Side-chain changes in a minibinder designed against a DUF302 domain-containing protein

The starting design was a 65-residue minibinder, modelled with its first helix, its third helix and several loop residues lying against a DUF302 domain-containing protein from Gammaproteobacteria. All structures and outcomes described here came from computational prediction, and none was measured in an experiment.

Target sequence: MRQILLVLILLVSSAAPAGEPYPSAESLDAATKRYIVSSEKPYDDVLEDLEFSISQHNYRITGRNQIGNAIAQSENIDFQKSTIVHFCNLQAAKEIYDINPDFLLHMPCRMTLREVQGSVIIEARLVPENDPALKQISLRINAMMRSIADYAAE

Starting binder sequence: KPSREEKREIYRERALAYYKENDPDGTQQAEFLELFDKDDFFFSPDDSPETQALEKLIDLAFSPQ

Predicted complex (target, then binder):
């Protein structure tokens, strides 16, 4: 009547799996709706270049959320750095609104930056390219998003 | 790729060009120069009132007209 208890104890000893494989920097397709690159530069240097490149494209940074620092402070722990950056160009936003206001779900432009074991991941959420009325604008935005991410990573 | 000092000068030139056209009493330009010409680059992630004020003045200068 005690043999069931020994089996349960053996099932409790699990180690968390190792971290997930780092995504390919070259992986981009419409199914993922994102663009991912990595950098070996220090986190603060990547962030500086990210913000510089946004500004050089004449987009206004409208929000900076330092989520990693906020978690570290809230929990009183060391935590990996991460930042969410929102940015917008109101002329581009109005052009989109005039064509299809349902596209608001995909605005403003958003990128994230996070530390991963001595590297920095830059990730851009791409806009859909499958609306014929917005296709040229969507292609232009996504090309800009990739250019900003690549600059930050270089 | 520009150095940190070169990026800093590009921001300075761009902001001054903006405020020459968009700050008729010079108040925002004077605040910008006071904050920007201190020793530190302002795109560091901190919550200081001075860093936030400078970020706002830079970000405004990159608004499309």

The binder's N-terminus and first helix met a target helix carrying Glu48, Asp49 and Phe52. Binder Lys1, Arg4 and Lys7 paired with the acidic residues, while Pro2, Lys7, Ile10 and Tyr11 gathered around the phenylalanine. Further along, the third helix and the loop after it reached Arg60 and Arg64 on a target strand. Each variant was made from the running best and compared with it.

The first variant changed tyrosine 11 to glutamine and proline 45 to alanine. Tyr11 had rested on target Phe52 and hydrogen-bonded to its backbone, whereas Pro45 only grazed target Gln66 and Asn69. The pair was computed to be unfavorable, and no reliable binding mode emerged. Losing the aromatic ring beside Phe52 was a plausible cause, although the two changes were not separated.

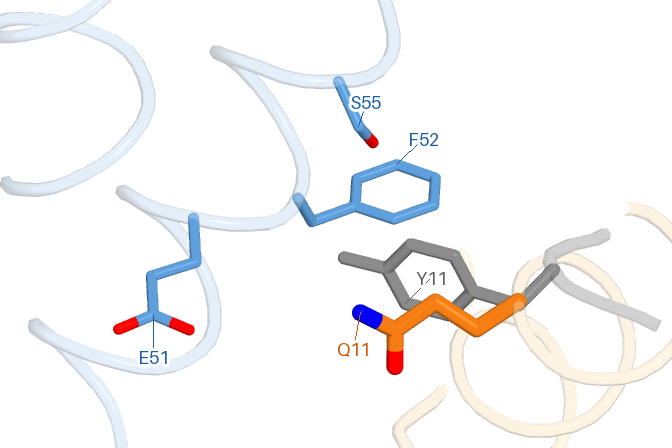
Binder tyrosine 11 to glutamine, with the old side chain in gray, the new one in orange, and target Glu51, Phe52 and Ser55 in blue. These views use one predicted model apiece and draw its polar contacts as dashes; the text counts only contacts that most of the models share.

Next came isoleucine 10 to valine, aspartate 59 to serine and phenylalanine 62 to leucine. The original residues had, respectively, packed against target Phe52, formed a salt bridge with Arg64 and leaned on Ser55. This variant was inferior by the score. Val10 still reached Phe52, but Ser59 lay against Arg60 with no salt bridge, and Leu62 hardly met Ser55. Binder Arg14 gained hydrogen bonds to target Gln56 and the Ser55 backbone, which apparently did not make up for the lost charge pair and reduced packing.

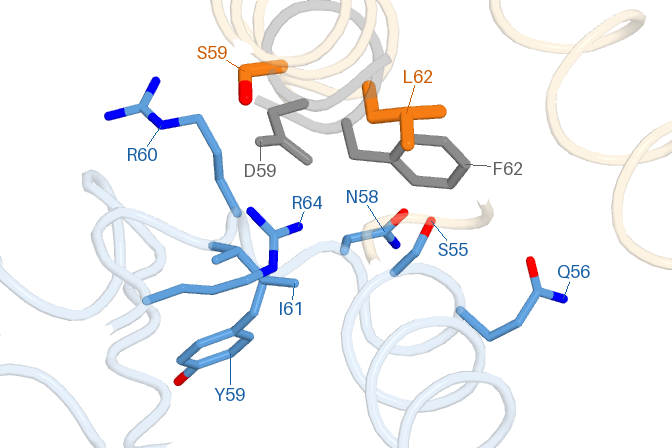
Aspartate 59 to serine and phenylalanine 62 to leucine, shown with target residues including Ser55, Arg60 and Arg64.

Another variant combined lysine 1 to leucine, proline 45 to valine and serine 63 to leucine. Lys1, though close to the like charge of target Lys41, had formed a salt bridge with Asp49 and hydrogen bonds to the backbone of Tyr151 and Glu154. Pro45 lay at the rim, and Ser63 hydrogen-bonded to target Arg60. The calculation strongly disfavored the combination and could not place the binder with confidence. Replacing two polar partners with hydrocarbon side chains may have been responsible.

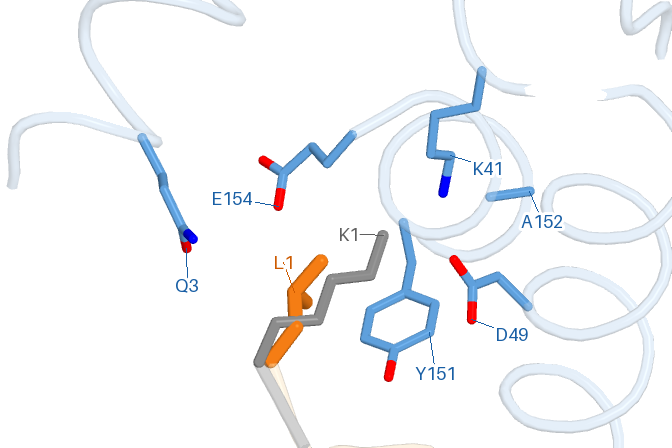
Lysine 1 to leucine, near target Lys41, Asp49, Tyr151 and Glu154.

Phenylalanine 43 to aspartate, proline 45 to isoleucine and phenylalanine 62 to histidine were then tried together. Phe43 had packed against target Glu51 and Phe62 against Ser55, with Pro45 contributing little contact. These changes were predicted to destabilize the complex severely, leaving its arrangement uncertain. An aspartate beside Glu51 could have caused repulsion, and histidine offered a smaller, more polar ring, but neither effect was isolated.

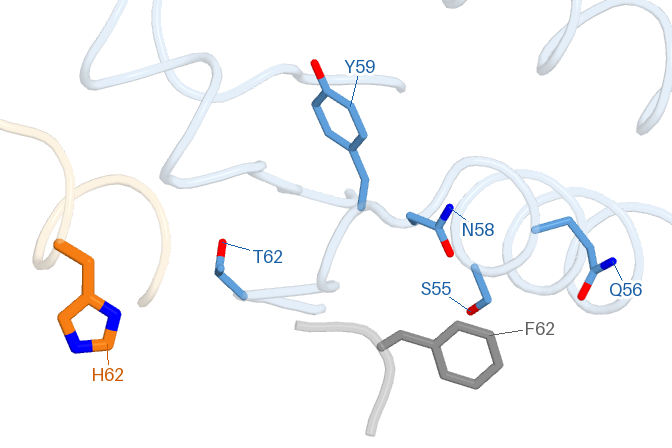
Phenylalanine 62 to histidine, with the variant overlaid on the earlier design's pose near target Ser55, Gln56, Asn58 and Tyr59.

The following variant carried lysine 1 to glutamine, isoleucine 10 to valine and tyrosine 11 to threonine. The lysine had paired with target Asp49, and the other two had bordered Phe52. It was far inferior by the score, with no dependable docked structure. Removing a positive charge while shrinking the side chains around Phe52 probably took too much from one end of the interface.

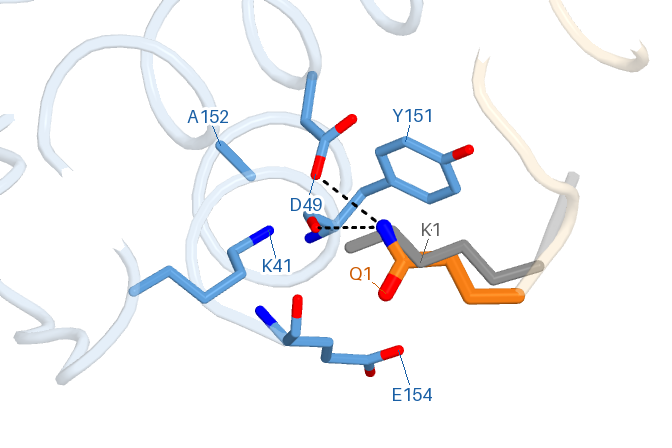
Lysine 1 to glutamine, with target Lys41, Asp49, Tyr151 and Glu154 nearby.

Tyrosine 11 to phenylalanine was combined with phenylalanine 43 to glutamine and aspartate 59 to glutamine. The old residues had engaged target Phe52, Glu51 and Arg64, in that order. The set was computed to be highly unfavorable, and the binder found no well-defined position. A hydroxyl, an aromatic ring and a negative charge had gone at once, and any of them might have mattered.

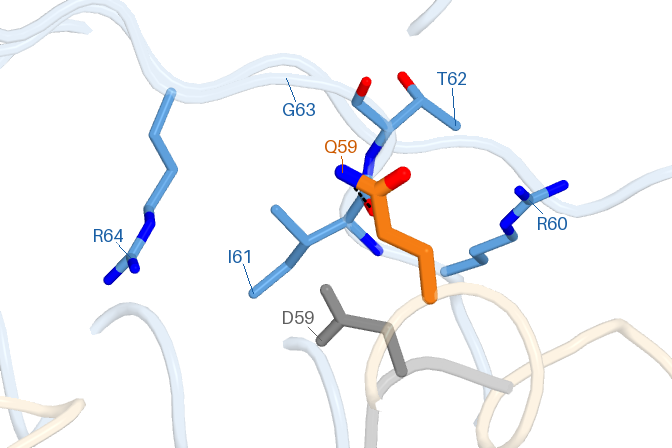
Aspartate 59 to glutamine, beside the target segment from Arg60 to Arg64.

A further variant changed lysine 7 to asparagine, isoleucine 10 to arginine and glutamate 55 to aspartate. Lys7 had formed salt bridges with target Glu48 and Asp49 and, like Ile10, touched Phe52. Glu55 had paired with target Arg64. The calculation disfavored this variant by a wide margin and gave no trustworthy pose. Asparagine lacked the charge and reach of lysine, and arginine put a charge at a hydrophobic contact, so either could have contributed, as could the shorter acid.

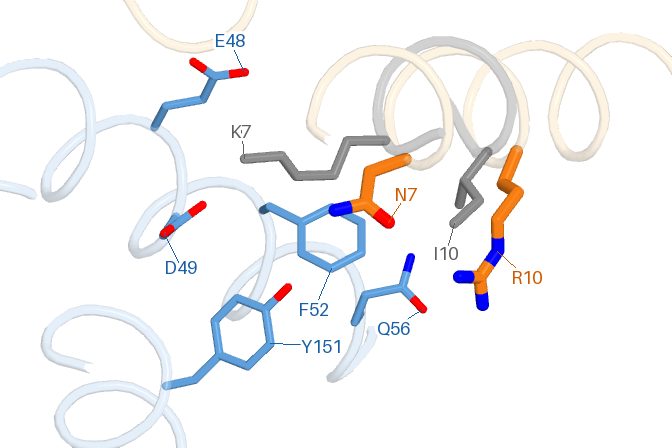
Lysine 7 to asparagine and isoleucine 10 to arginine, facing target Glu48, Asp49 and Phe52.

Proline 45 to aspartate was tested alone, at the binder loop position that skimmed target Gln66 and Asn69. The change was predicted to stabilize the complex, and the variant became the running best. The new aspartate still touched those residues only lightly, while binder Gln65 came to rest against target Arg60. A carboxylate is a reasonable neighbor for amide side chains, but the contacts did not clearly explain the gain.

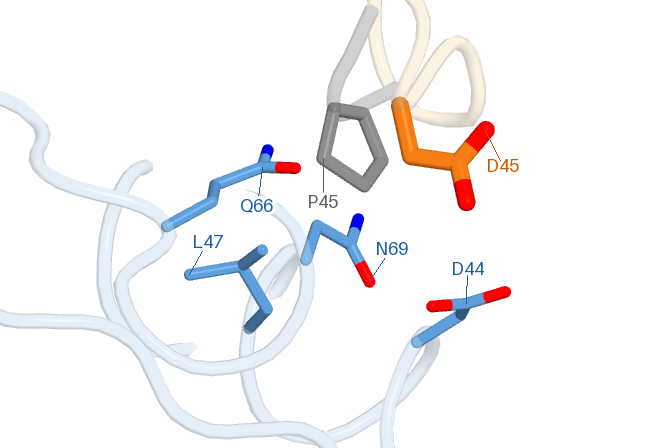
Binder proline 45 to aspartate, near target Asp44, Leu47, Gln66 and Asn69.

On that background, lysine 7 to glutamine replaced the side chain that lay across target Phe52 and paired with Glu48 and Asp49. This single change was computed to be very unfavorable, and the binding mode became uncertain. Glutamine retained much of the length but none of the charge. Together with the earlier asparagine variant, this suggested that the acidic patch needed a positive partner at position 7.

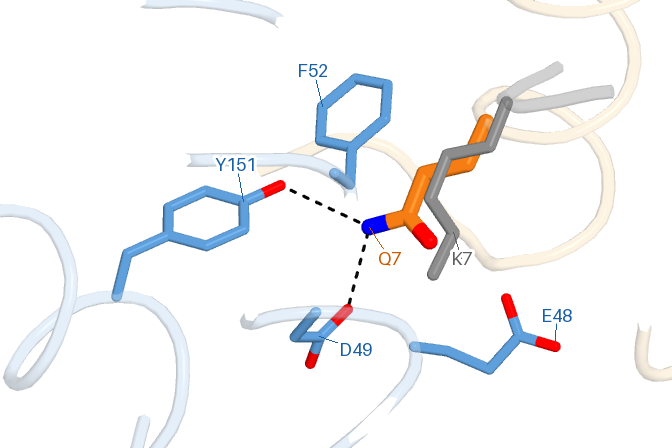
Lysine 7 to glutamine, with target Glu48, Asp49, Phe52 and Tyr151.

Aspartate 59 to glutamate lengthened a side chain by one methylene. In the running best, Asp59 had formed a salt bridge with target Arg64, packed against Ile61 and made a backbone hydrogen bond with Arg60. The variant was markedly inferior by the score. Glu59 kept the salt bridge but now packed against Arg60, losing the Ile61 contact and the backbone bond. Binder Leu60 also lost its backbone bond to Arg60, and Ser63 and Gln65 no longer packed on target Tyr59 and Arg60, although Arg14 gained a bond to the Ser55 backbone. The longer acid seemed to shift this segment out of register with the target strand, implying that length mattered as well as charge.

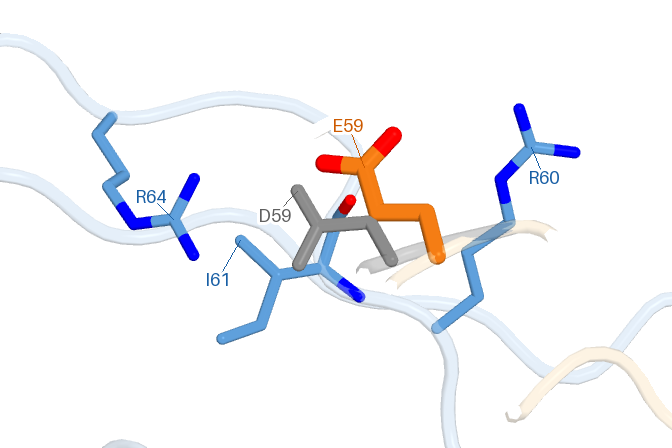
Aspartate 59 to glutamate, against target Arg60, Ile61 and Arg64.

The next variant joined arginine 4 to methionine, arginine 14 to asparagine and leucine 60 to alanine. Arg4 had formed salt bridges with the target's Asp45 and Glu48, Arg14 had hydrogen-bonded to Asn58, and Leu60 had a backbone hydrogen bond with Arg60. A large destabilization of the complex was predicted, with no credible placement of the binder. Alanine could in principle keep a backbone bond, so the loss of the arginines was the likelier, though unproven, explanation.

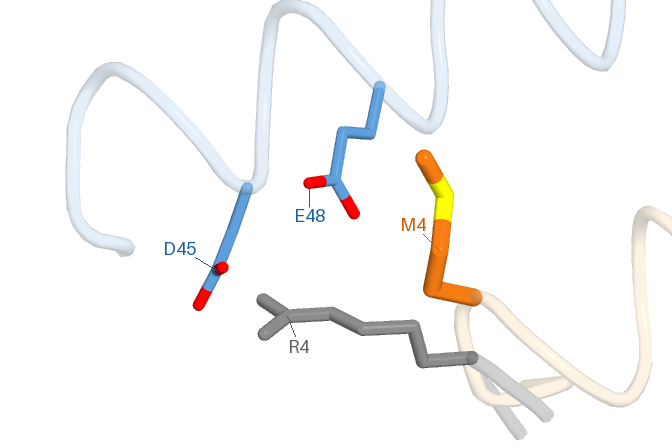
Arginine 4 to methionine, opposite target Asp45 and Glu48.

Isoleucine 10 to valine was then paired with serine 63 to glycine. Ile10 had touched target Phe52. Ser63 had by now packed against Tyr59 and Arg60, hydrogen-bonded to Asn89 and made backbone bonds with Asn58 and Arg60. The calculation favored the pair, and both changes were carried forward. Val10 stayed on Phe52, and Gly63 retained only the backbone bond to Asn58. Binder Pro64 settled against target Asn89 and Gln91, while Gln65 left Arg60 and Leu90. Glycine's flexibility may have let the tail sit more comfortably despite the lost contacts.

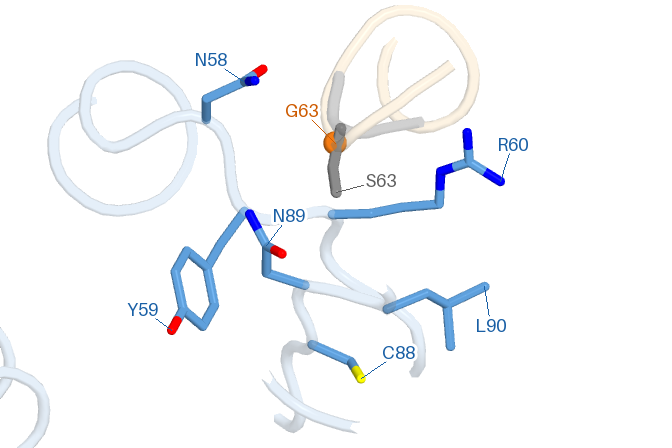
Serine 63 to glycine, among target Asn58, Tyr59, Arg60 and Asn89.

Glutamate 21 to lysine, serine 44 to tyrosine and phenylalanine 62 to tyrosine followed. Glu21 had no consistent target contact, Ser44 made a backbone hydrogen bond with Gln66, and Phe62 lay on Ser55 with a backbone bond to Arg60. This variant was superior by the score and took over as the running best. Lys21 likewise had no steady partner, Tyr44 merely brushed target Leu47 and Gln66, and Tyr62 preserved the phenylalanine's contacts. These contacts offered no clear reason for the gain, and no one change could be credited.

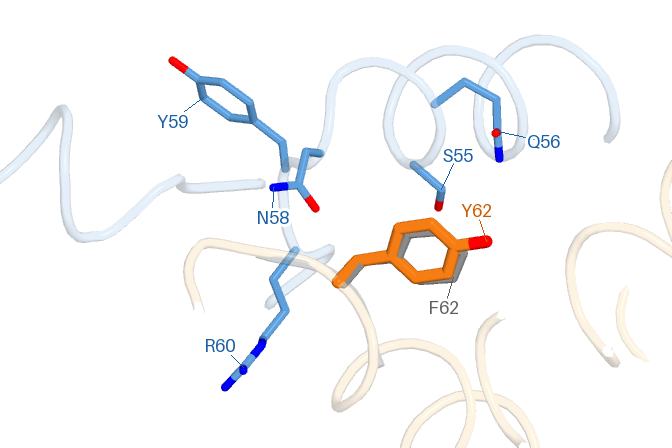
Phenylalanine 62 to tyrosine, with target Ser55, Gln56, Asn58, Tyr59 and Arg60.

Valine 10 to isoleucine restored the original residue beside target Phe52, and leucine 60 to glutamate altered a residue whose backbone bonded to target Arg60. Together they were computed to be about neutral, and the running best was retained. Both contacts persisted, as might be expected for a similar hydrophobic side chain and a main-chain interaction. The result hinted that glycine 63, more than valine 10, had produced the earlier gain.

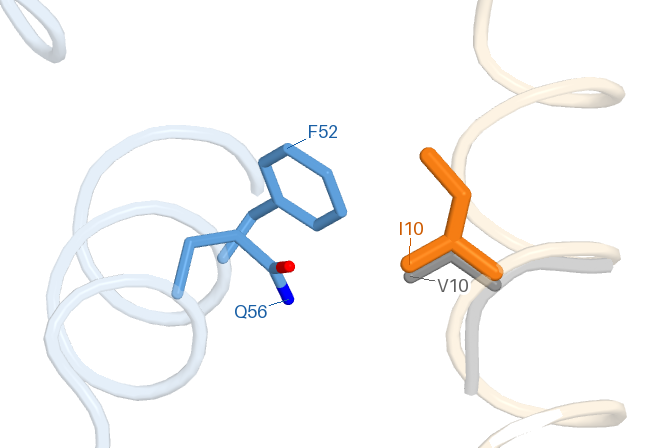
Valine 10 to isoleucine, next to target Phe52 and Gln56.

Tyrosine 11 to phenylalanine was now examined by itself, removing only the hydroxyl from a residue that packed on target Phe52 and hydrogen-bonded to its backbone. The change was heavily disfavored by the calculation, which no longer settled on a convincing complex. A ring alone was evidently insufficient. The earlier glutamine and threonine, though polar, were shorter, so the position probably required a hydrogen-bonding group held at tyrosine's reach.

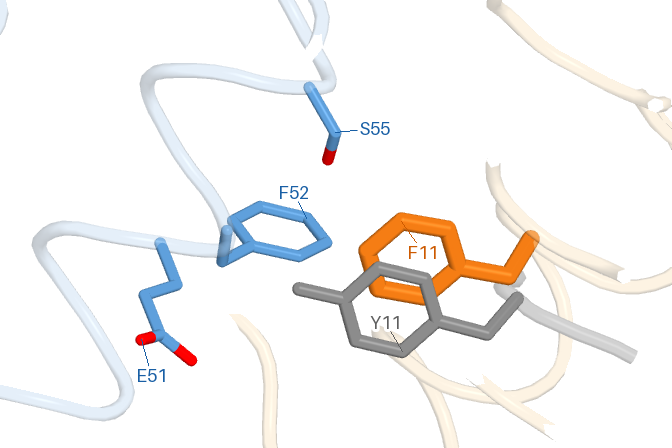
Tyrosine 11 to phenylalanine, beside target Glu51, Phe52 and Ser55.

Glutamate 55 to arginine reversed the charge of a residue that packed against target Arg64 and formed a salt bridge with it, while lying near the like charge of Glu51. The score was essentially unchanged, and the change was not kept. Arg55 still packed against Arg64, now as a like charge. Relief of the repulsion with Glu51 may have offset the lost salt bridge.

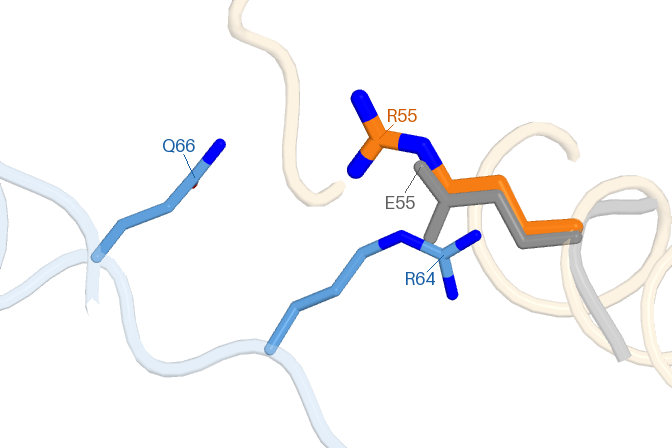
Glutamate 55 to arginine, near target Arg64 and Gln66.

The best design overall therefore carried isoleucine 10 to valine, glutamate 21 to lysine, serine 44 to tyrosine, proline 45 to aspartate, phenylalanine 62 to tyrosine and serine 63 to glycine. It was far superior to the starting design by the score, and its interface was predicted with confidence. In this model, binder Asp45 hydrogen-bonded to target Gln66 and Asn69.

Final binder sequence: KPSREEKREVYRERALAYYKKNDPDGTQQAEFLELFDKDDFFFYDDDSPETQALEKLIDLAYGPQ

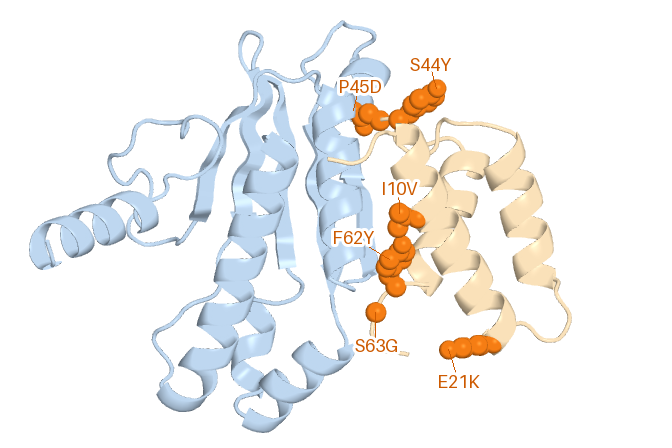
The whole final complex, with the target in pale blue, the binder in pale orange and the side chains that differ from the start as orange spheres.

The predictions favored a binder that met the target's acidic helix with positive charge and surrounded Phe52 closely. The clearest preferences were lysine at binder position 7, tyrosine with its hydroxyl at 11, and the short acid aspartate at 59, facing target Arg64. Aspartate at 45, beside target Gln66 and Asn69, was also favored on its own. Evidence from combined changes supported keeping Lys1, Arg4, Arg14 and Phe43, with phenylalanine or tyrosine at 62 and glycine at 63. Position 10 accepted valine or isoleucine, and positions 55 and 60 appeared tolerant. By these calculations, the things to avoid were neutralizing the basic residues opposite target Glu48 and Asp49, removing the Tyr11 hydroxyl, and lengthening or neutralizing Asp59.